Engineer: The target is a pentapeptide repeat-containing protein from Chromatiales.

Target sequence: MPNEDQLIQFLYHGDFENFNKALEQMASRSIRGANLCGLDLRQLDAAGLDMRDCHLRRSDLRGLDLSTALLDGASIGGAKISGTLFPKNLGAEEINLSLVHGTRLRTIED

Starting binder: MSVEELSKLANENPEKAKKIFKEIREIYKEADEEDYEYVEVKGNKVKLEKGEMLVATYDENGKIKFIPFKRQ

Predicted starting complex, target first:
């Protein structure tokens, strides 16, 4: 089974095909806590992906469907988010706070 | 149309609004630039203000909700 370091290295190299293959072999669909700052993640398949506590400062998230992703604790300071679809458990005010100040996202609910 | 008009569409015809936004998402997945004066989707123009990032989420009832953020 691939380990977490190998999984994240695929993202660093923009190899989303092998990232997806490796992720399918993991016990859970998770990159929780990963440092993804500055990465171009527009090709990421985020459906059902656990991205809690991820560091996404200055990353490119444009066009991503994050509606079913877990984002609690993630930070998106300075990220590019045009066209991004966020989960229903994140309010606009919380998104703006993280975008501007780099605070950790706090989900509503549940 | 403006972001405000797109938001009205989301209330009146959410499926059409979802379709328009899905096409906007695809444009941004391949965009070279951050700032567009407008984004054209199959004959529909959505006007964006300078530095504006258009994102979407869902409300409590599962209807799409558009949120314009301004780049700092």
């Amino acid at each position: 089974m691939p380990n977490e370091d190998q999984l994240i290295q695929f993202l660093y190299h923009g190899d989303f095909e092998n990232f997806n293959k490796a992720l399918e072999q993991m016990a859970s669909r998770s990159i929780r806590g990963a440092n993804l700052c500055g990465l171009d993640l527009r090709q990421l398949d985020a459906a059902g992906l656990d991205m809690r506590d991820c560091h996404l400062r200055r990353s490119d998230l444009r066009g991503l469907d994050l509606s079913t992703a877990l984002l609690d604790g993630a930070s998106i300071g300075g990220a590019k988010i045009s066209g991004t679809l966020f989960p229903k458990n994140l309010g606009a005010e919380e998104i703006n706070l993280s975008l501007v100040h780099g605070t950790r996202l706090r989900t509503i609910e549940d | 149309m403006s972001v405000e008009e797109l938001s009205k569409l989301a209330n009146e015809n959410p499926e059409k609004a979802k379709k328009i936004f899905k096409e906007i998402r695809e444009i941004y997945k391949e965009a070279d630039e951050e700032d567009y004066e407008y984004v054209e989707v199959k004959g529909n123009k959505v006007k964006l203000e300078k530095g504006e990032m258009l994102v979407a989420t869902y409300d409590e009832n599962g209807k799409i909700k558009f949120i314009p953020f301004k780049r700092q």

Analyst: Every structure and binding outcome here is a computed prediction, not a measurement.

Engineer: Can a mutant with lysine 29 to arginine, methionine 53 to leucine and leucine 54 to lysine out-bind the starting design?

Analyst: No, it is predicted to fall far short. Originally, the binder's Lys29, in helix 2, makes a backbone hydrogen bond to the target's Arg42. In strand 3, Met53 rests against the target's Ile81, Ser82 and Leu99, and Leu54 pairs backbones with its Gly83. The mutant has no reliable modelled placement, so the cause is unclear. The starting design remains the parent sequence.

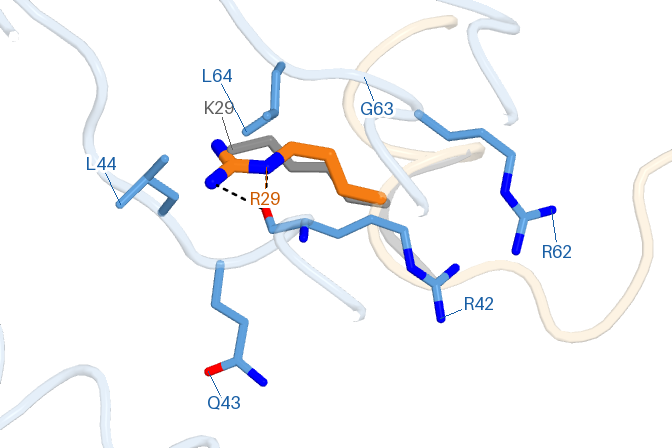
Lysine 29 to arginine near the target's Arg42, Arg62 and Gly63, with the old side chain gray, the new one orange and target residues blue, as in every close-up. Here and below, any dashes link polar atoms that lie close in one sampled model; the text follows the consensus of the predictions, so the two can differ.

Engineer: With arginine 25 to asparagine and tyrosine 28 to histidine, both in helix 2, would the binder hold on more firmly?

Analyst: No, far less firmly in the prediction. Arg25 hydrogen-bonds to the backbone of the target's Gly63, while the shorter asparagine only touches that residue. His28 still lies against the target's Arg62 and Ser82 but loses Tyr28's backbone bond to Arg42. Either loss could unsettle the helix.

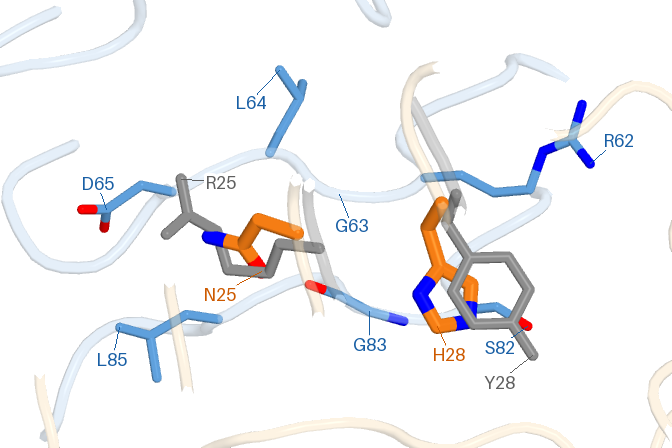
Tyrosine 28 to histidine and arginine 25 to asparagine, beside the target's Arg62, Gly63 and Ser82.

Engineer: Could phenylalanine 21 to asparagine, arginine 25 to lysine and leucine 54 to tyrosine cost the binder some grip?

Analyst: Yes, the predicted grip loosens sharply. The binder's Phe21, in helix 2, normally covers the target's Gly83 and Thr84. Asparagine lacks that broad nonpolar face, and lysine offers fewer hydrogen-bond donors than arginine. With no dependable model of this complex, those are only possible causes.

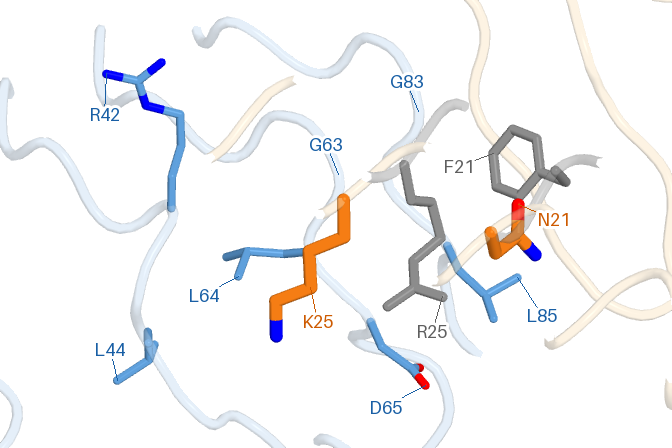
Arginine 25 to lysine and phenylalanine 21 to asparagine, near the target's Gly63 and Gly83.

Engineer: Can asparagine 11 to aspartate, glutamate 30 to lysine and isoleucine 67 to asparagine beat the parent sequence?

Analyst: Yes, the mutant is predicted to bind better and becomes the parent sequence. Position 11, in helix 1, has no lasting target contact, and position 30 only grazes the target's Arg42 either way. In strand 4, Asn67 largely gives up Ile67's contact with the target's Ala92, while the binder's Gln72 picks up Leu99. These shifts don't clearly explain the gain.

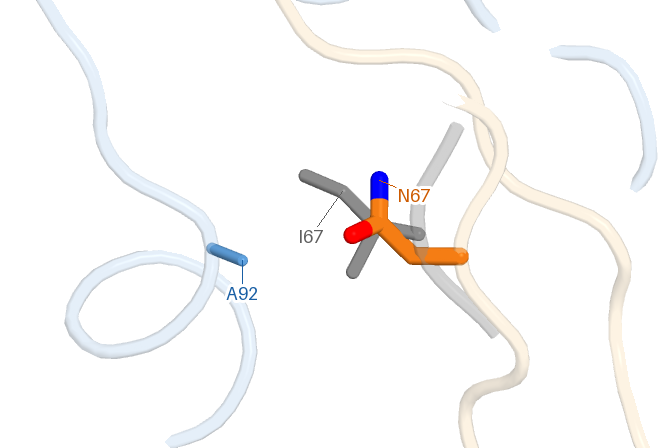
Isoleucine 67 to asparagine beside the target's Ala92.

Engineer: Would valine 55 to leucine and isoleucine 64 to valine give a firmer hold?

Analyst: No, a much weaker one is expected. In strand 4, Val64 keeps Ile64's contact with the target's Leu85. In strand 3, Leu55 keeps Val55's contacts with the target's Ile81 and Phe86 and adds Ala92 and Ile95. But the binder's Met53 comes off Ser82 and Leu99, so the extra bulk may displace its neighbours.

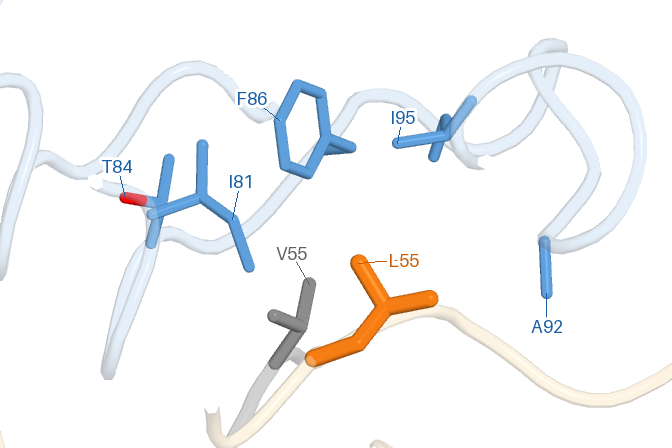
Valine 55 to leucine among the target's Ile81, Phe86, Ala92 and Ile95.

Engineer: Could lysine 29 to valine, alanine 56 to threonine and threonine 57 to methionine weaken the grip?

Analyst: Yes, severely, by prediction. Val29 loses Lys29's hydrogen bonding to the target's Arg42, and the binder's Arg25 shifts from Gly63 toward Gly83. In strand 3, Thr56 keeps its backbone pairing with the target's Thr84 and Phe86, and Met57 reaches beyond Ala92 to Gly91 and Ile95. That added packing apparently cannot offset the disturbed helix contacts.

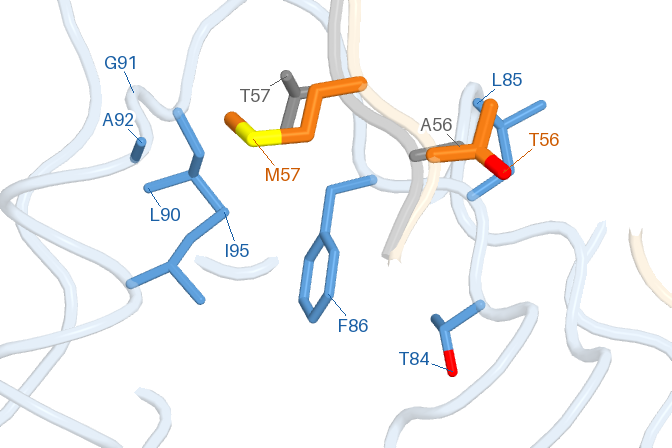
Threonine 57 to methionine and alanine 56 to threonine, near the target's Thr84, Phe86 and Ala92.

Engineer: Can a mutant with glutamate 34 to aspartate and lysine 65 to arginine out-bind the parent sequence?

Analyst: Yes, it is predicted to, and both edits carry forward. Glu34, in the loop after helix 2, forms a salt bridge with the target's Lys80. Asp34 instead lies against the target's Arg62 and hydrogen-bonds to Ser82, so the shorter acid may fit this polar patch better. Position 65, in strand 4, makes no persistent contact, though an indirect contribution remains possible.

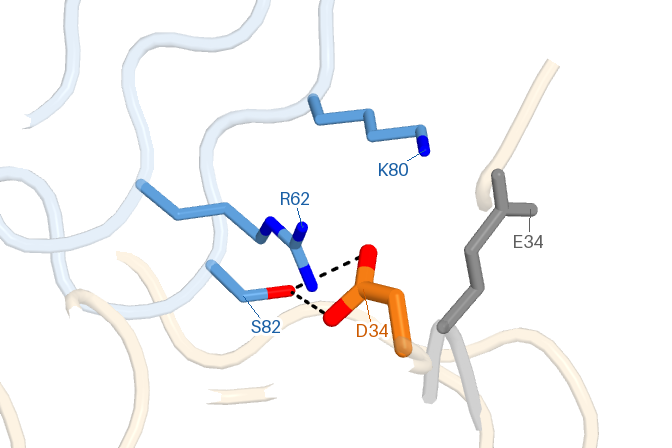
Glutamate 34 to aspartate near the target's Arg62, Lys80 and Ser82.

Engineer: Given valine 41 to alanine and phenylalanine 69 to methionine, would the binder hold more firmly?

Analyst: Yes, more firmly in the prediction, making this the new parent sequence. Position 41, in strand 1, has no stable target contact. In strand 4, Met69 drops Phe69's contact with the target's Ile81 but keeps Ala92, Ile95, Asn96 and Leu99. A flexible chain may settle against that helix more easily than a rigid ring, although neither edit is tested alone.

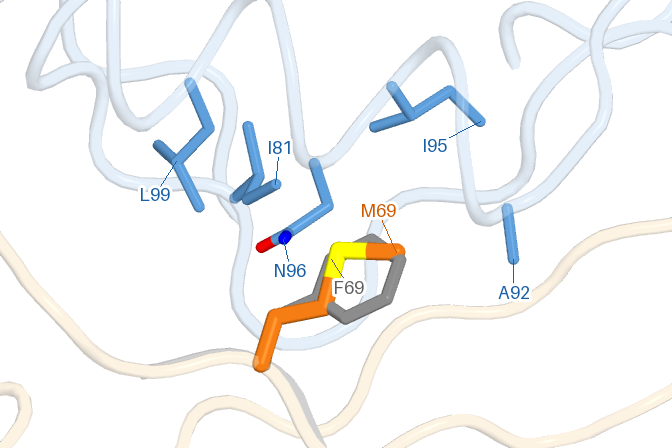
Phenylalanine 69 to methionine beside the target's Ile81, Ile95 and Leu99.

Engineer: Could phenylalanine 21 to isoleucine, arginine 25 to asparagine and tyrosine 28 to arginine cost some grip?

Analyst: Yes, the computed loss is large. Ile21 only skims the target's Gly83, Asn25 lacks the bond to Gly63, and Arg28 loses the backbone bond to Arg42. The binder's Lys29, Ala31 and Asp34 also lose hydrogen bonds, suggesting that helix 2 positions the following loop.

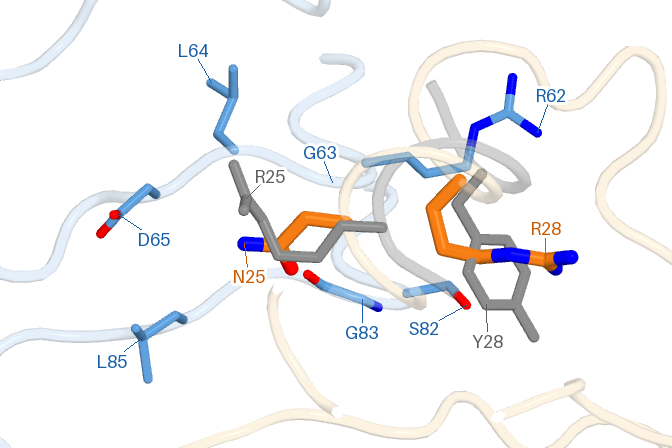
Tyrosine 28 to arginine and arginine 25 to asparagine, near the target's Arg62, Gly63 and Gly83.

Engineer: Can alanine 31 to aspartate and glutamine 72 to histidine outdo the parent sequence?

Analyst: No, predicted binding falls short. Loop residue Asp31 keeps alanine's backbone bonds to the target's Arg42 and Arg62. At the binder's end, Gln72 lies across the target's Gly78, Leu99 and Val100, whereas histidine merely brushes Val100. That lost packing is a plausible cause.

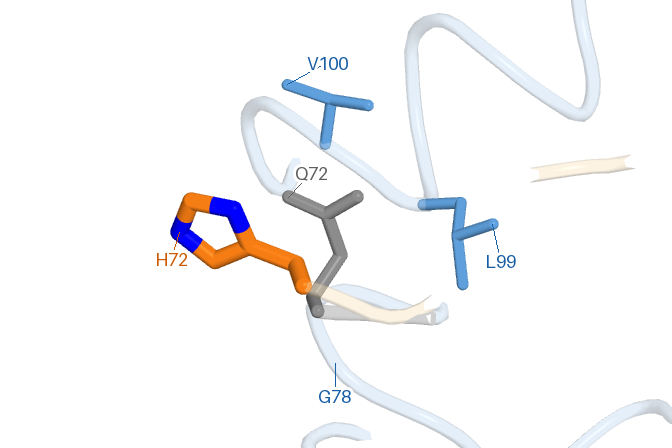
Glutamine 72 to histidine near the target's Gly78, Leu99 and Val100.

Engineer: Would lysine 29 to aspartate and valine 55 to isoleucine make the hold firmer?

Analyst: No, it is predicted to be far weaker. Despite a charge complementary to the target's Arg42, Asp29 loses the backbone bond to it, along with lysine's packing against Gly63 and Leu64. Ile55 adds the target's Ile95, but the binder's Met53 and Met69 both leave Leu99. As with leucine, the larger side chain may crowd the site.

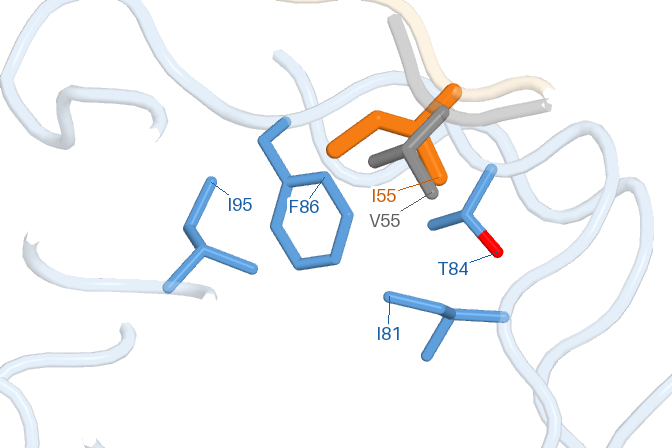
Valine 55 to isoleucine among the target's Ile81, Phe86 and Ile95.

Engineer: Could serine 2 to threonine and aspartate 32 to glutamate loosen the grip?

Analyst: No, the predicted grip stays about the same, and the parent sequence is kept. Both are conservative loop edits: position 2 has no regular target contact, and either acid at 32 hardly meets the target's Arg62. The binder's Asp34 gains a salt bridge to Arg62 while Glu33 loses its backbone bond there, perhaps an even trade.

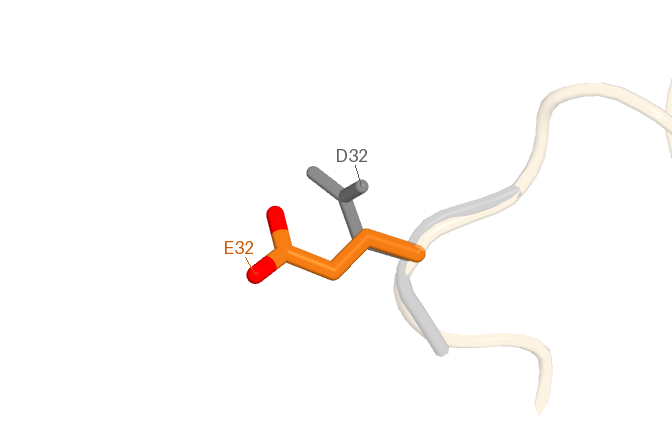
Aspartate 32 to glutamate, with no target residue close enough to be drawn.

Engineer: Can a mutant with lysine 29 to proline and glutamine 72 to asparagine bind better?

Analyst: No, it falls far behind in the prediction. Proline, which tends to distort helices, loses the backbone bond to the target's Arg42 and the packing against Gly63 and Leu64. Asn72, one carbon shorter than glutamine, retains only a faint contact with the target's Val100. Both ends of the interface suffer.

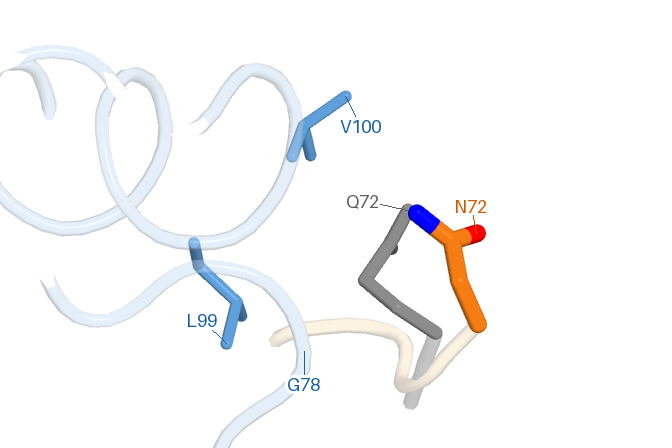
Glutamine 72 to asparagine near the target's Gly78, Leu99 and Val100.

Engineer: With phenylalanine 21 to leucine, tyrosine 28 to histidine and alanine 56 to leucine, would the binder hold more firmly?

Analyst: No, the modelled hold is weaker. Leu21 moves from the target's Gly83 to Leu85, and His28 keeps its packing but loses the backbone bond to Arg42. Leu56 preserves the strand pairing and adds packing against the target's Gly83 and Thr84, which may not make up for the changes in helix 2.

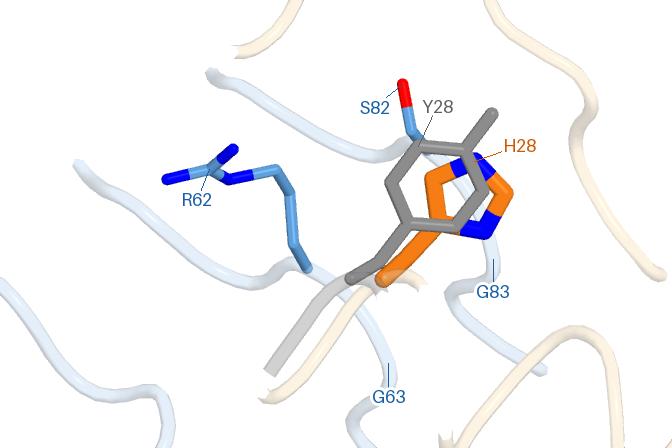
Tyrosine 28 to histidine beside the target's Arg62, Ser82 and Gly83.

Engineer: Could alanine 56 to glycine and tyrosine 58 to histidine, both in strand 3, cost some grip?

Analyst: Yes, a great deal is predicted to go. His58 keeps tyrosine's contacts with the target's Leu85 and Lys88 and adds a hydrogen bond to Phe86's backbone. Gly56 keeps the strand pairing but has no methyl group to meet Leu85. Its flexibility may also loosen the strand, since the binder's Met53 leaves Lys80 and Leu99.

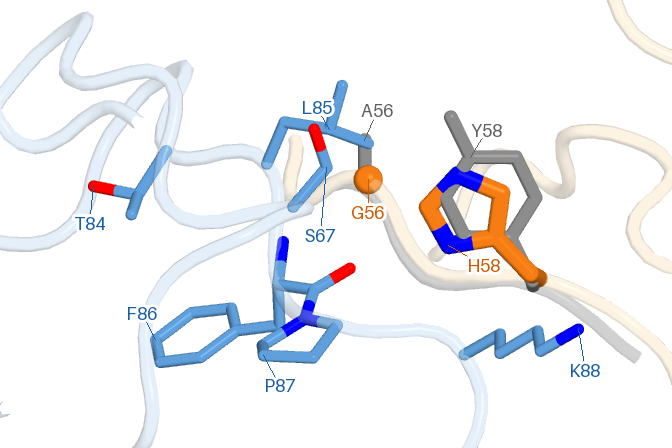
Tyrosine 58 to histidine and alanine 56 to glycine, along the target's Leu85, Phe86 and Lys88.

Engineer: Can arginine 25 to isoleucine with alanine 56 to glycine out-bind the parent sequence?

Analyst: No, predicted binding is far poorer. Isoleucine touches the target's Gly63, but its side chain cannot hydrogen-bond, and Gly56 again misses Leu85. The binder's Tyr28 and Lys29 also lose their backbone bonds to Arg42, consistent with Arg25 helping to seat the helix.

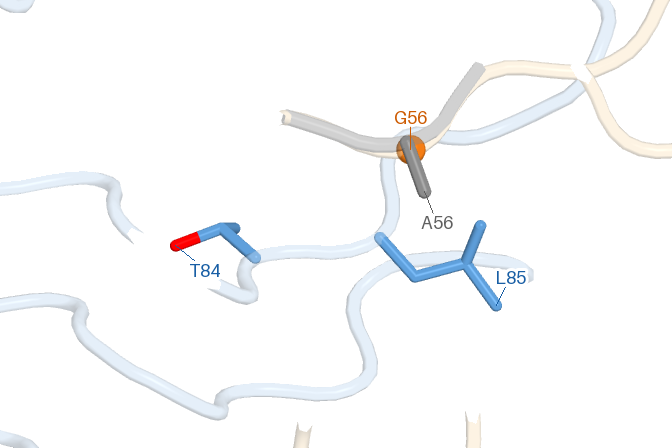
Alanine 56 to glycine beside the target's Thr84 and Leu85.

Engineer: Would tyrosine 28 to histidine, leucine 54 to phenylalanine and glutamine 72 to aspartate give a firmer hold?

Analyst: No, a far weaker one is computed. This time His28 keeps the bond to the target's Arg42, and Phe54 still pairs with Gly83. But Asp72 loses all of glutamine's contacts, perhaps because a short, charged side chain suits the target's Leu99 and Val100 poorly. The binder's Asp34 also lets go of Ser82, and Met53 of Lys80 and Leu99.

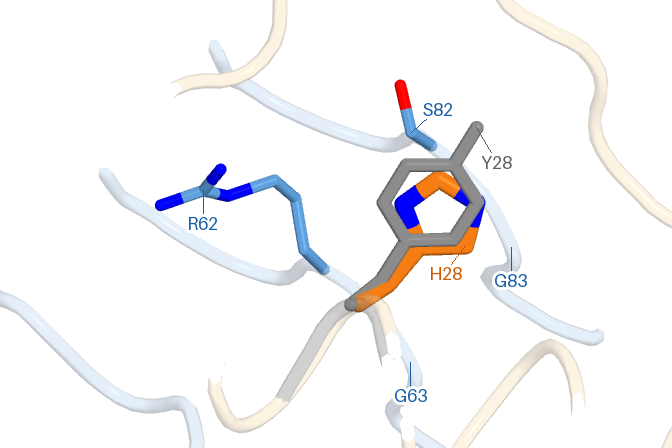
Tyrosine 28 to histidine near the target's Arg62, Gly63 and Ser82.

Engineer: Could arginine 25 to isoleucine, aspartate 32 to tryptophan and leucine 54 to threonine weaken the grip?

Analyst: Yes, the predicted grip loosens greatly. The edits remove the side chain that bonds to the target's Gly63, put a bulky ring in the loop near Arg62 and alter the residue paired with Gly83. No trustworthy arrangement emerges, so their effects cannot be separated.

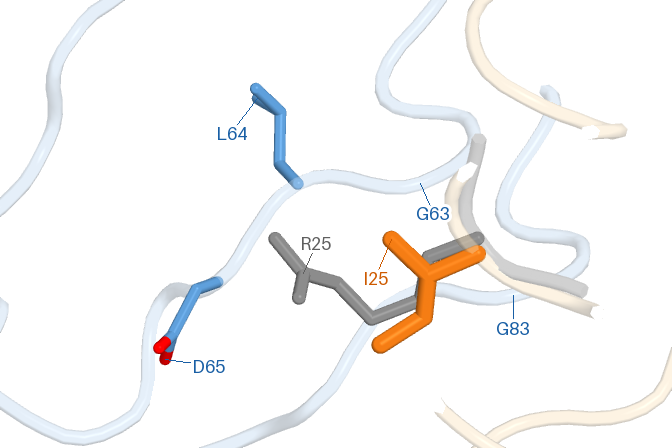
Arginine 25 to isoleucine near the target's Gly63, Asp65 and Gly83.

Engineer: Which design is best overall?

Analyst: The parent sequence carrying Asp11, Lys30, Asp34, Ala41, Arg65, Asn67 and Met69. It is predicted to bind far better than the start, with a confidently modelled interface.

Final binder: MSVEELSKLADENPEKAKKIFKEIREIYKKADEDDYEYVEAKGNKVKLEKGEMLVATYDENGKIRFNPMKRQ

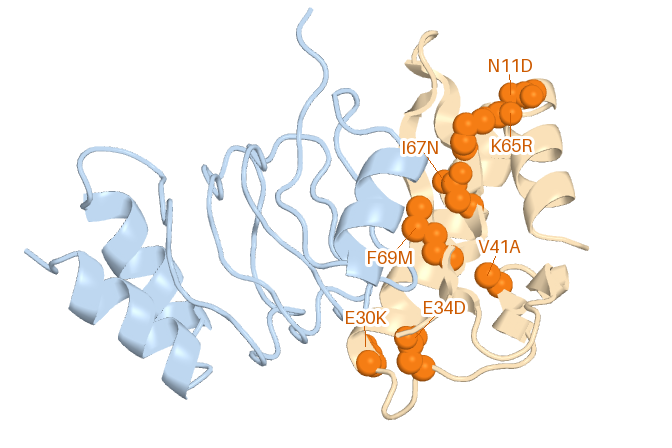
The final complex, with the target pale blue, the binder pale orange and side chains that differ from the start as orange spheres.

Engineer: What does this target want from a binder?

Analyst: The predictions favor a strand that pairs, through binder positions 54 and 56, with the backbone of the target's Gly83, Thr84 and Phe86. Leucine suits 54, alanine at 56 meets the target's Leu85, and compact valine at 55 fits against Ile81 and Phe86. Around the target's Leu99, they favor flexible methionines at 53 and 69 and glutamine at 72.

In the binder's helix 2, they favor Phe21 over the target's Gly83, Arg25 bonded to Gly63, and Tyr28 and Lys29 with their backbones bonded to Arg42. The following loop meets the target's Arg62, with a short acid at 34 reaching Ser82.

They disfavor extra bulk at 55, glycine at 56, and the replacements tried at 21, 25, 28, 29, 54 and 72. Every mutant combines edits, so these preferences are inferences, strongest where losses recur.